# Shaping a nanobody against a TusA family sulfurtransferase

The surface covered by this nanobody is a largely helical patch with an adjoining loop, where hydrophobic side chains lie among polar and charged ones. It belongs to a sulfurtransferase TusA family protein from a Candidatus Bathyarchaeota archaeon.

Target sequence: MDRLILDARGKMCPWPVLLTSEKLKTIDSGALIEVIVDYPPAKENVVRFAEMKGHVVVDVKEENGQWRIIIKKS

Starting nanobody (VHH): QVQLVESGGGLVQAGGSLRLSCAASERIDSIDGMGWFRQAPGKEREFVAAIIIRDGTTDYADSVKGRFTISRDNNKNTISLQMNSLKPEDTAVYYCAAVSIKNYGGRDDFFFHWGQGTQVTVSS

Modelled complex:
Amino acid sequence: MDRLILDARGKMCPWPVLLTSEKLKTIDSGALIEVIVDYPPAKENVVRFAEMKGHVVVDVKEENGQWRIIIKKS
Amino acid sequence: QVQLVESGGGLVQAGGSLRLSCAASERIDSIDGMGWFRQAPGKEREFVAAIIIRDGTTDYADSVKGRFTISRDNNKNTISLQMNSLKPEDTAVYYCAAVSIKNYGGRDDFFFHWGQGTQVTVSS
């Protein structure tokens, strides 16, 4: 199961959202990306952004102060 | 509506320096983040450097750390990117970006703005 990974650790708001937006432009509908953040407001902003754009947040996994956000591009 | 205009690109030999500027059409203290991205031919646009406008916090791509410095000029509504020790792999179109997050009734809206780009070419 290959999915594109966007490593946005170390990035504070608003940058993870812009990076997510740009990476999503590079994939086809139905494909998955995994966005990794380590800043709680960034996690919330990425999730909200994906949902506002009509994508599906399939999962959000928390490990060691990091979040892996799995987004399916609609 | 924010408009961004880049300047300062050009041709330079490896090891040289350039300074890019980005002017915003409105005061940048209403913008949450500004930064620089670049795109080489046949490649995806990639992050280079960013500054959080309110507190001046900076961030850099690993490939440019120690060589590039982003700064903000509060009086001119501009950000700048000082690029030192340039390498041929830094050759790209450099884009200024601005991001604002506006909260309306507990819901965030996201506003992205891009400049038209300025070419940086580093010859060996």

Residues are numbered sequentially along each chain, not by an antibody scheme. The target's loop runs from G10 to P14. One helical stretch presents W15, V17, L18, L19, S21 and E22, and another presents N45, R48, F49 and M52. The binder meets them with its three CDR loops and part of its framework.

Nothing here is measured in a lab: a model predicts each structure, and its rating of the interface decides each outcome. Every candidate adds one mutation to the running best and is compared with it.

## 1. F110→L

The mutation F110→L, in CDR3, is predicted to be strongly deleterious. In the starting design, the phenylalanine rests against target V17, N45, F49 and M52, spanning both helical stretches. With leucine, the model cannot place the binder reliably, so there are no new contacts to read. Leucine is still hydrophobic, which suggests that the size or flat shape of the ring matters.

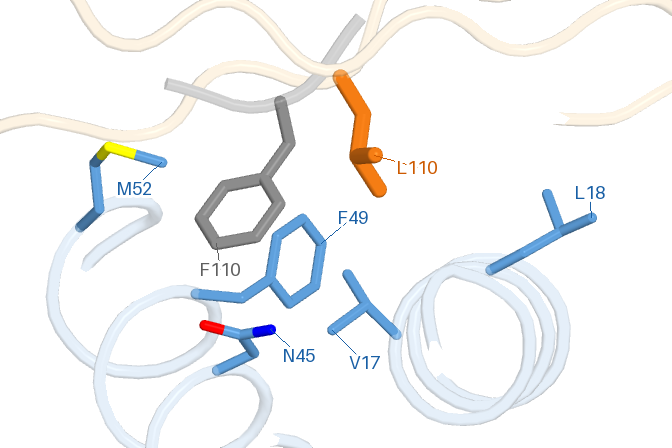
F110→L, with the old side chain in gray, the new one in orange, and target V17, L18, N45, F49 and M52 in blue. Only one of the repeated predictions is pictured each time, with dashes for its possible hydrogen bonds; the text counts only contacts that most of the models share.

## 2. F112→Y

With F112→Y, also in CDR3, the candidate is predicted to bind far more weakly. Binder F112 sits among target V17, L18, S21 and F49, while the tyrosine version yields no trustworthy pose. Tyrosine adds only a hydroxyl, so this mostly nonpolar site may lack the room or the hydrogen-bond partner for it.

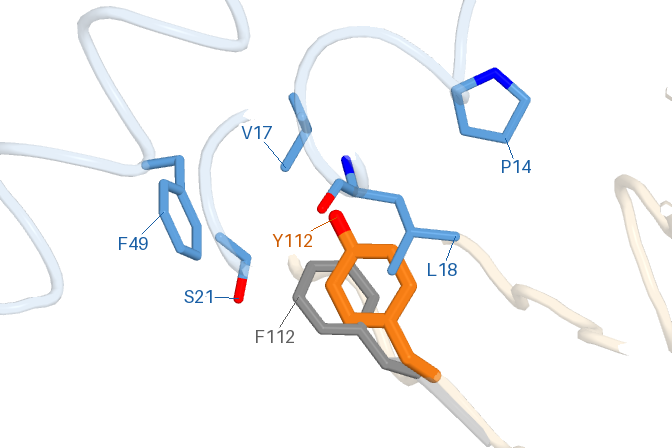
F112→Y beside target P14, V17, L18, S21 and F49.

## 3. F110→D

Placing an acid in CDR3 through F110→D is predicted to be deleterious. Aspartate keeps none of the ring's contacts, and binder D32 loses target P14. New contacts appear elsewhere: binder T57 meets target M12, Y104 meets target R48, and D108 forms a salt bridge with target K53. This rearrangement may cushion the loss, but the starting design remains the running best.

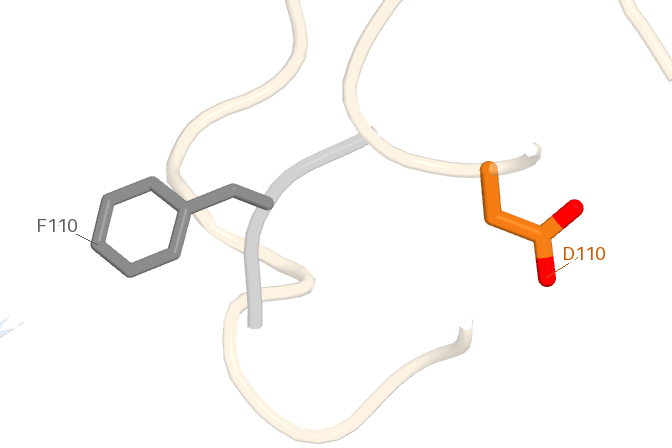
F110→D, with the old binder laid onto the new pose and no target residue near enough to draw.

## 4. D108→S

The CDR3 mutation D108→S is predicted to be beneficial. Aspartate only grazes target N45, R48 and M52, whereas serine forms a hydrogen bond to R48. An acid might seem the natural partner for arginine, but a salt bridge needs suitable geometry, and the small hydroxyl apparently fits better here. S108 is carried forward.

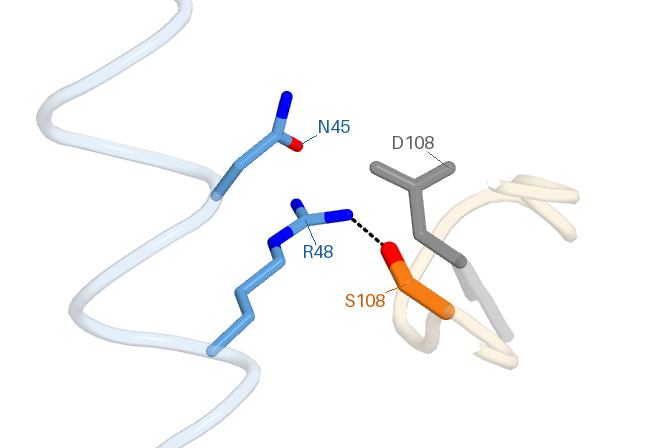
D108→S with target N45 and R48.

## 5. D59→Y

A candidate carrying D59→Y in CDR2 is predicted to bind more tightly. The aspartate's salt bridge with target K11 gives way to a ring that lies against K11 and W15, along with a hydrogen bond to the backbone of target M12. In the framework, F47 gains target L19 while F37 loses target W15.

Exposed salt bridges often contribute little because water competes for both charges, so packing combined with a hydrogen bond plausibly outweighs this one. Y59 joins the running best.

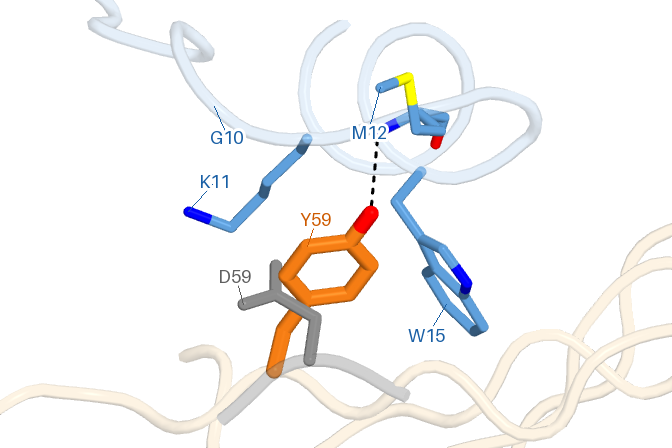
D59→Y next to target G10, K11, M12 and W15.

## 6. Y59→F

Removing the new hydroxyl with Y59→F is predicted to be strongly deleterious. Phenylalanine still touches target K11 and W15, and also lies against G10 and M12, but the hydrogen bond to the M12 backbone is gone. Binder I101 also loses target N45. Since the two side chains differ only by the hydroxyl, that hydrogen bond probably accounts for much of tyrosine's advantage.

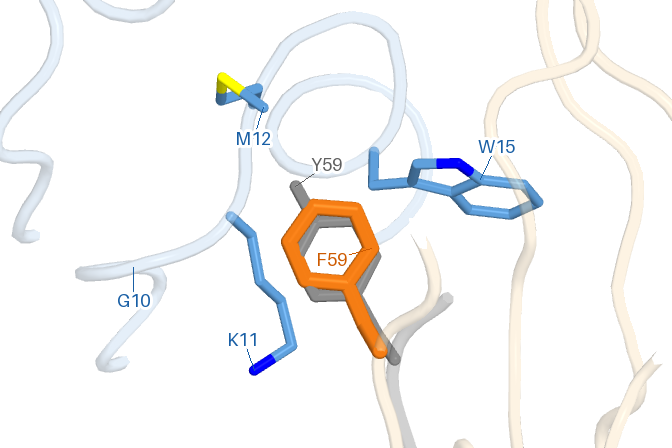
Y59→F alongside target G10, K11, M12 and W15.

## 7. A50→G

The model predicts tighter binding for A50→G in CDR2. Alanine presses against target W15, which glycine scarcely reaches. However, framework residues F37 and F47 now both meet W15, and F37 also reaches target E22. In exchange, F47 gives up target K11 and binder V99 gives up target W15.

Deleting the methyl group seems to let the bulky tryptophan settle against the framework rings. G50 is kept, together with Y59 and S108.

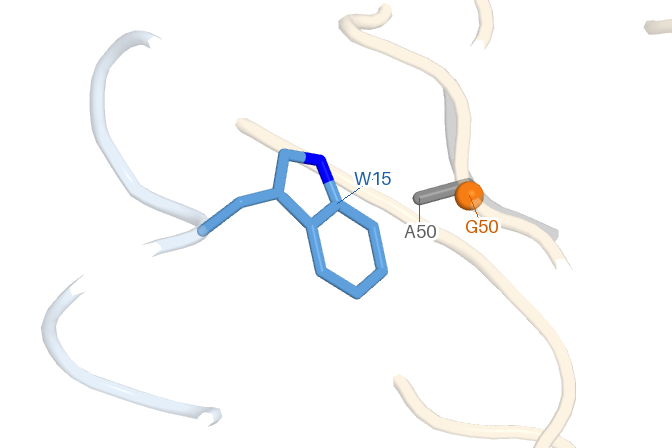
A50→G beside target W15.

## 8. I101→N

In CDR3, I101→N is predicted to be deleterious. Isoleucine rests on target P14, while asparagine finds no lasting contact. Nearby, binder F110 gains target P14 but loses R48 and F49, and binder S108 now bonds to R48 through its backbone instead. A polar amide is probably a poor substitute against the nonpolar proline ring, and the disturbance appears to spread along CDR3.

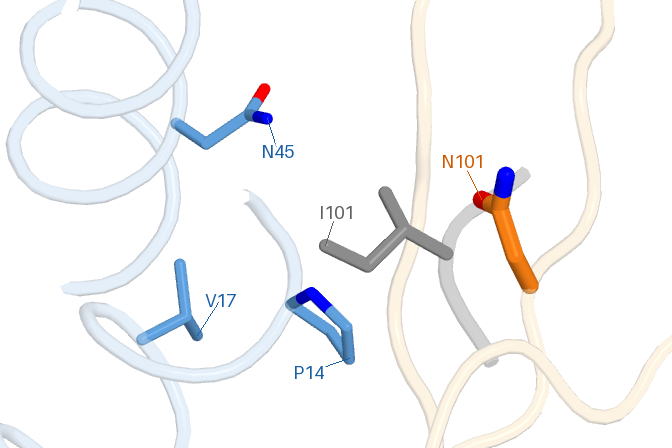
I101→N with target P14, V17 and N45.

## 9. V99→A

Shortening another CDR3 side chain, V99→A, is predicted to be beneficial. Valine touches target P14 and L18. Alanine keeps only P14, while binder I52 gains a contact with target W15. The smaller residue may allow CDR2 to sit closer, although the contacts alone do not establish why the trade is favorable. A99 becomes part of the running best.

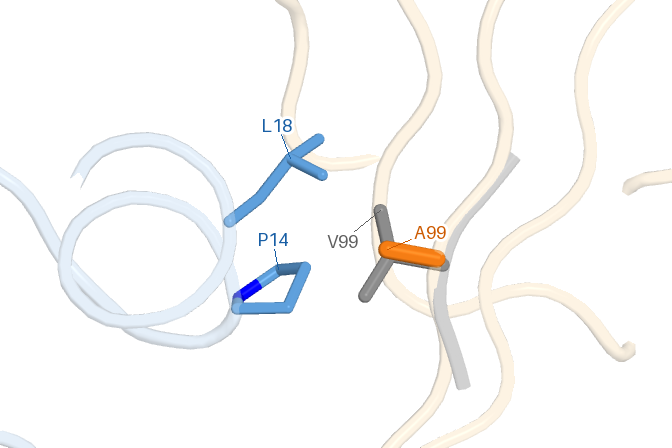
V99→A near target P14 and L18.

## 10. F110→E

With F110→E in CDR3, the nanobody is predicted to bind much more weakly. In the running best, F110 touches target V17, N45, R48, F49 and M52, of which glutamate retains only V17 and F49. The hydrogen bond from binder S108 to target R48 disappears, as does the contact between binder I101 and target N45. A flexible, charged chain seems unable to replace the broad ring, even with an arginine nearby.

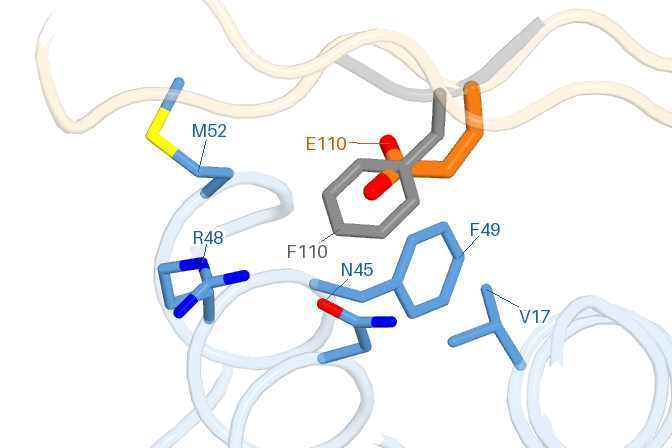
F110→E among target V17, N45, R48, F49 and M52.

## 11. G105→Q

The mutation G105→Q, in CDR3, is predicted to be neutral. Glycine makes a backbone hydrogen bond to target R48, whereas glutamine has no consistent contact with the target. That bond apparently contributes little, so a hydrogen bond seen in a model need not be an important one. The running best keeps G105.

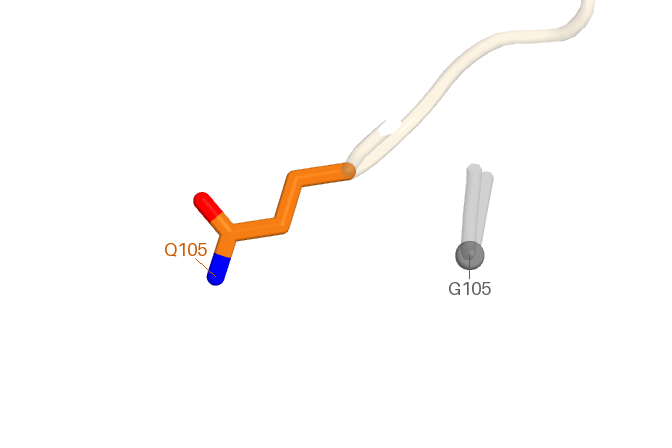
G105→Q, with the old binder superimposed on the new pose and no target residue close enough to show.

## 12. D32→I

In CDR1, D32→I is predicted to be strongly deleterious. Both side chains touch target P14, so the direct contact does not explain the result. The differences lie in CDR3, where I101 loses target P14, V17 and N45, while F110 gains P14. The branched isoleucine may displace I101, costing more packing than it supplies.

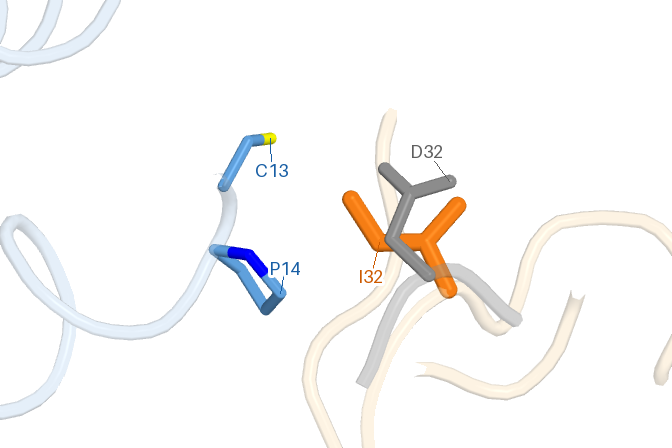
D32→I beside target C13 and P14.

## 13. F112→E

Much weaker binding is predicted for the CDR3 mutation F112→E. The ring's contacts with target V17, L18, S21 and F49 vanish, and glutamate merely brushes W15. Binder I51 also loses its backbone hydrogen bond to target W15, I52 loses target M12, and F110 loses target N45. Burying a charge among nonpolar groups is costly, which probably keeps glutamate out of the site and unsettles the wider interface.

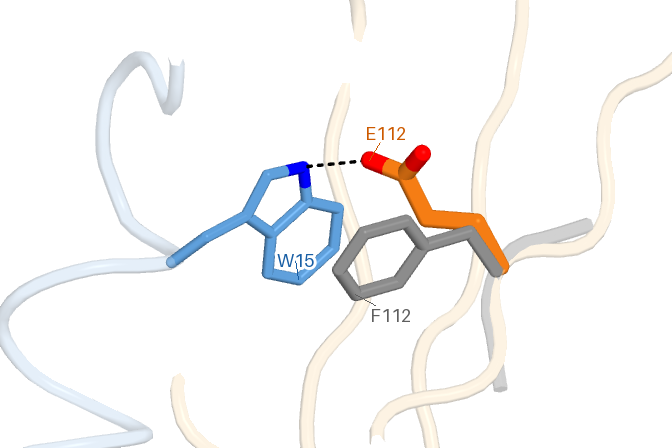
F112→E with target W15, the old binder overlaid on the new pose.

## 14. G50→S

Restoring a side chain in CDR2 with G50→S is predicted to be deleterious. Serine lies against target W15, as alanine does, while binder F37 and F47 both lose that tryptophan. Gains elsewhere, including a salt bridge from binder E44 to target K23, do not compensate. Alanine and serine each fare worse than glycine, supporting the idea that W15 needs free space here.

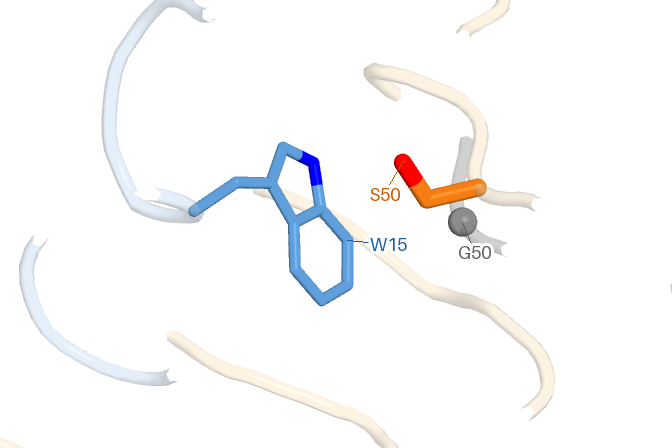
G50→S next to target W15.

## 15. Y59→K

The candidate with Y59→K in CDR2 is predicted to bind far more weakly. Lysine touches target G10 and hydrogen-bonds to its backbone, but gives up tyrosine's packing against K11 and W15 and its bond to M12. It also brings a positive charge toward target K11, which may be unfavorable. Taken with the aspartate and phenylalanine versions, this suggests that the position needs both a ring and a well-placed hydroxyl.

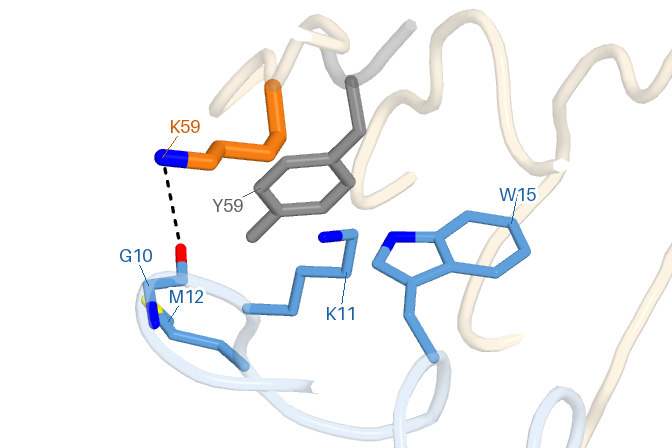
Y59→K with target G10, K11, M12 and W15.

## 16. F110→V

Back in CDR3, F110→V is predicted to be strongly deleterious. Valine reaches only target V17, leaving N45, R48, F49 and M52 without the ring's contacts, and binder S108 loses its hydrogen bond to target R48. As with leucine, hydrophobicity alone appears insufficient. The side chain probably has to be large enough to span both helical stretches.

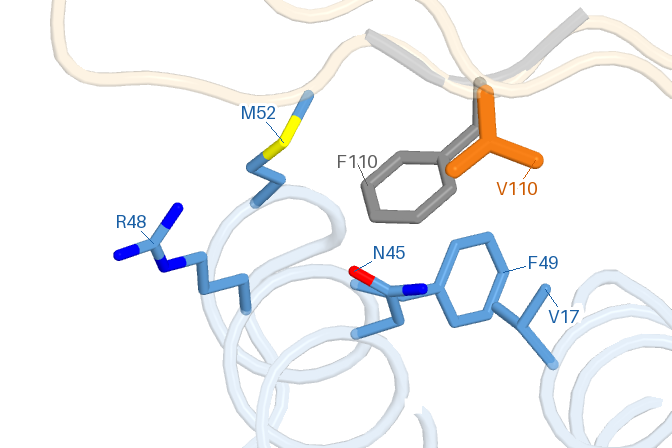
F110→V amid target V17, N45, R48, F49 and M52.

## 17. R107→T

The CDR3 mutation R107→T leaves predicted binding about the same. Arginine and threonine each make only glancing contact with target R48. Removing a positive charge near another could help in principle, but this position seems too peripheral for it to matter. R107 stays.

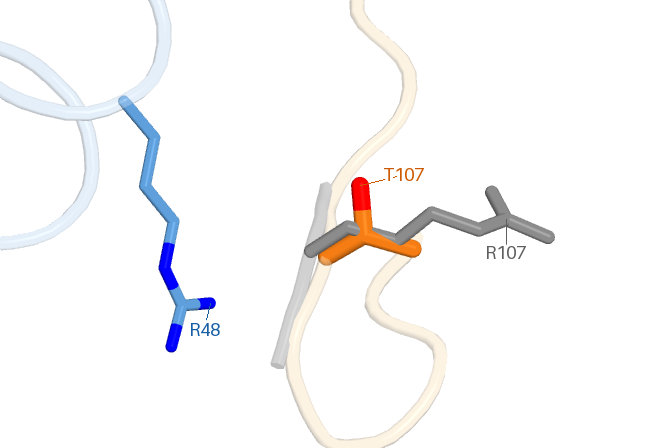
R107→T near target R48.

## The resulting design

The overall best is candidate 9, which carries A50→G, D59→Y, V99→A and D108→S. It is predicted to bind far more tightly than the starting nanobody, and its interface is modelled with confidence.

Final sequence: QVQLVESGGGLVQAGGSLRLSCAASERIDSIDGMGWFRQAPGKEREFVAGIIIRDGTTYYADSVKGRFTISRDNNKNTISLQMNSLKPEDTAVYYCAAASIKNYGGRSDFFFHWGQGTQVTVSS

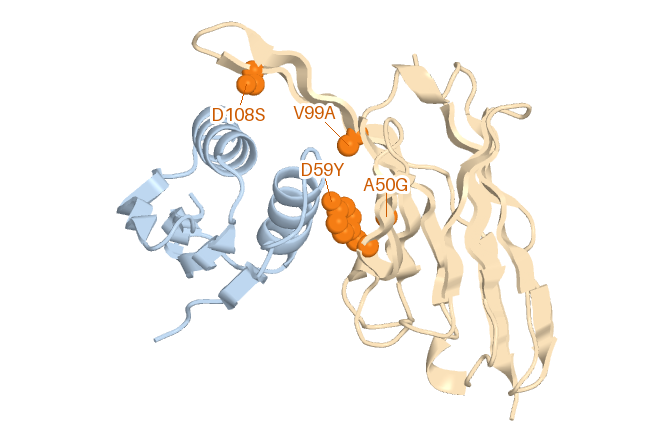
The whole final complex, with the target in pale blue, the binder in pale orange, and the side chains that differ from the start as orange spheres.

## What this target wants from a binder

The predictions favor two phenylalanines in CDR3, F110 and F112, over the hydrophobic patch around target V17 and F49. Aliphatic or acidic replacements at binder position 110 are disfavored, as is an added hydroxyl or a negative charge at 112. At the edge of this patch, serine at binder position 108 suits target R48 better than aspartate does, while positions 105 and 107 each tolerate the one substitution tried.

Around target W15, the predictions favor room and aromatic company. Glycine at binder position 50 appears to let framework F37 and F47 reach the tryptophan, so even a small side chain there is best avoided. Tyrosine at binder position 59 both packs against W15 and bonds to the target's M12 backbone, a combination that aspartate, phenylalanine and lysine do not supply.

Around target P14, the favored binder residues are a small A99, a hydrophobic I101 and the original D32, with asparagine at 101 and isoleucine at 32 to be avoided. Overall, the predictions favor keeping the large rings that fit, placing hydroxyls where they find partners, and trimming side chains that seem to crowd their neighbors.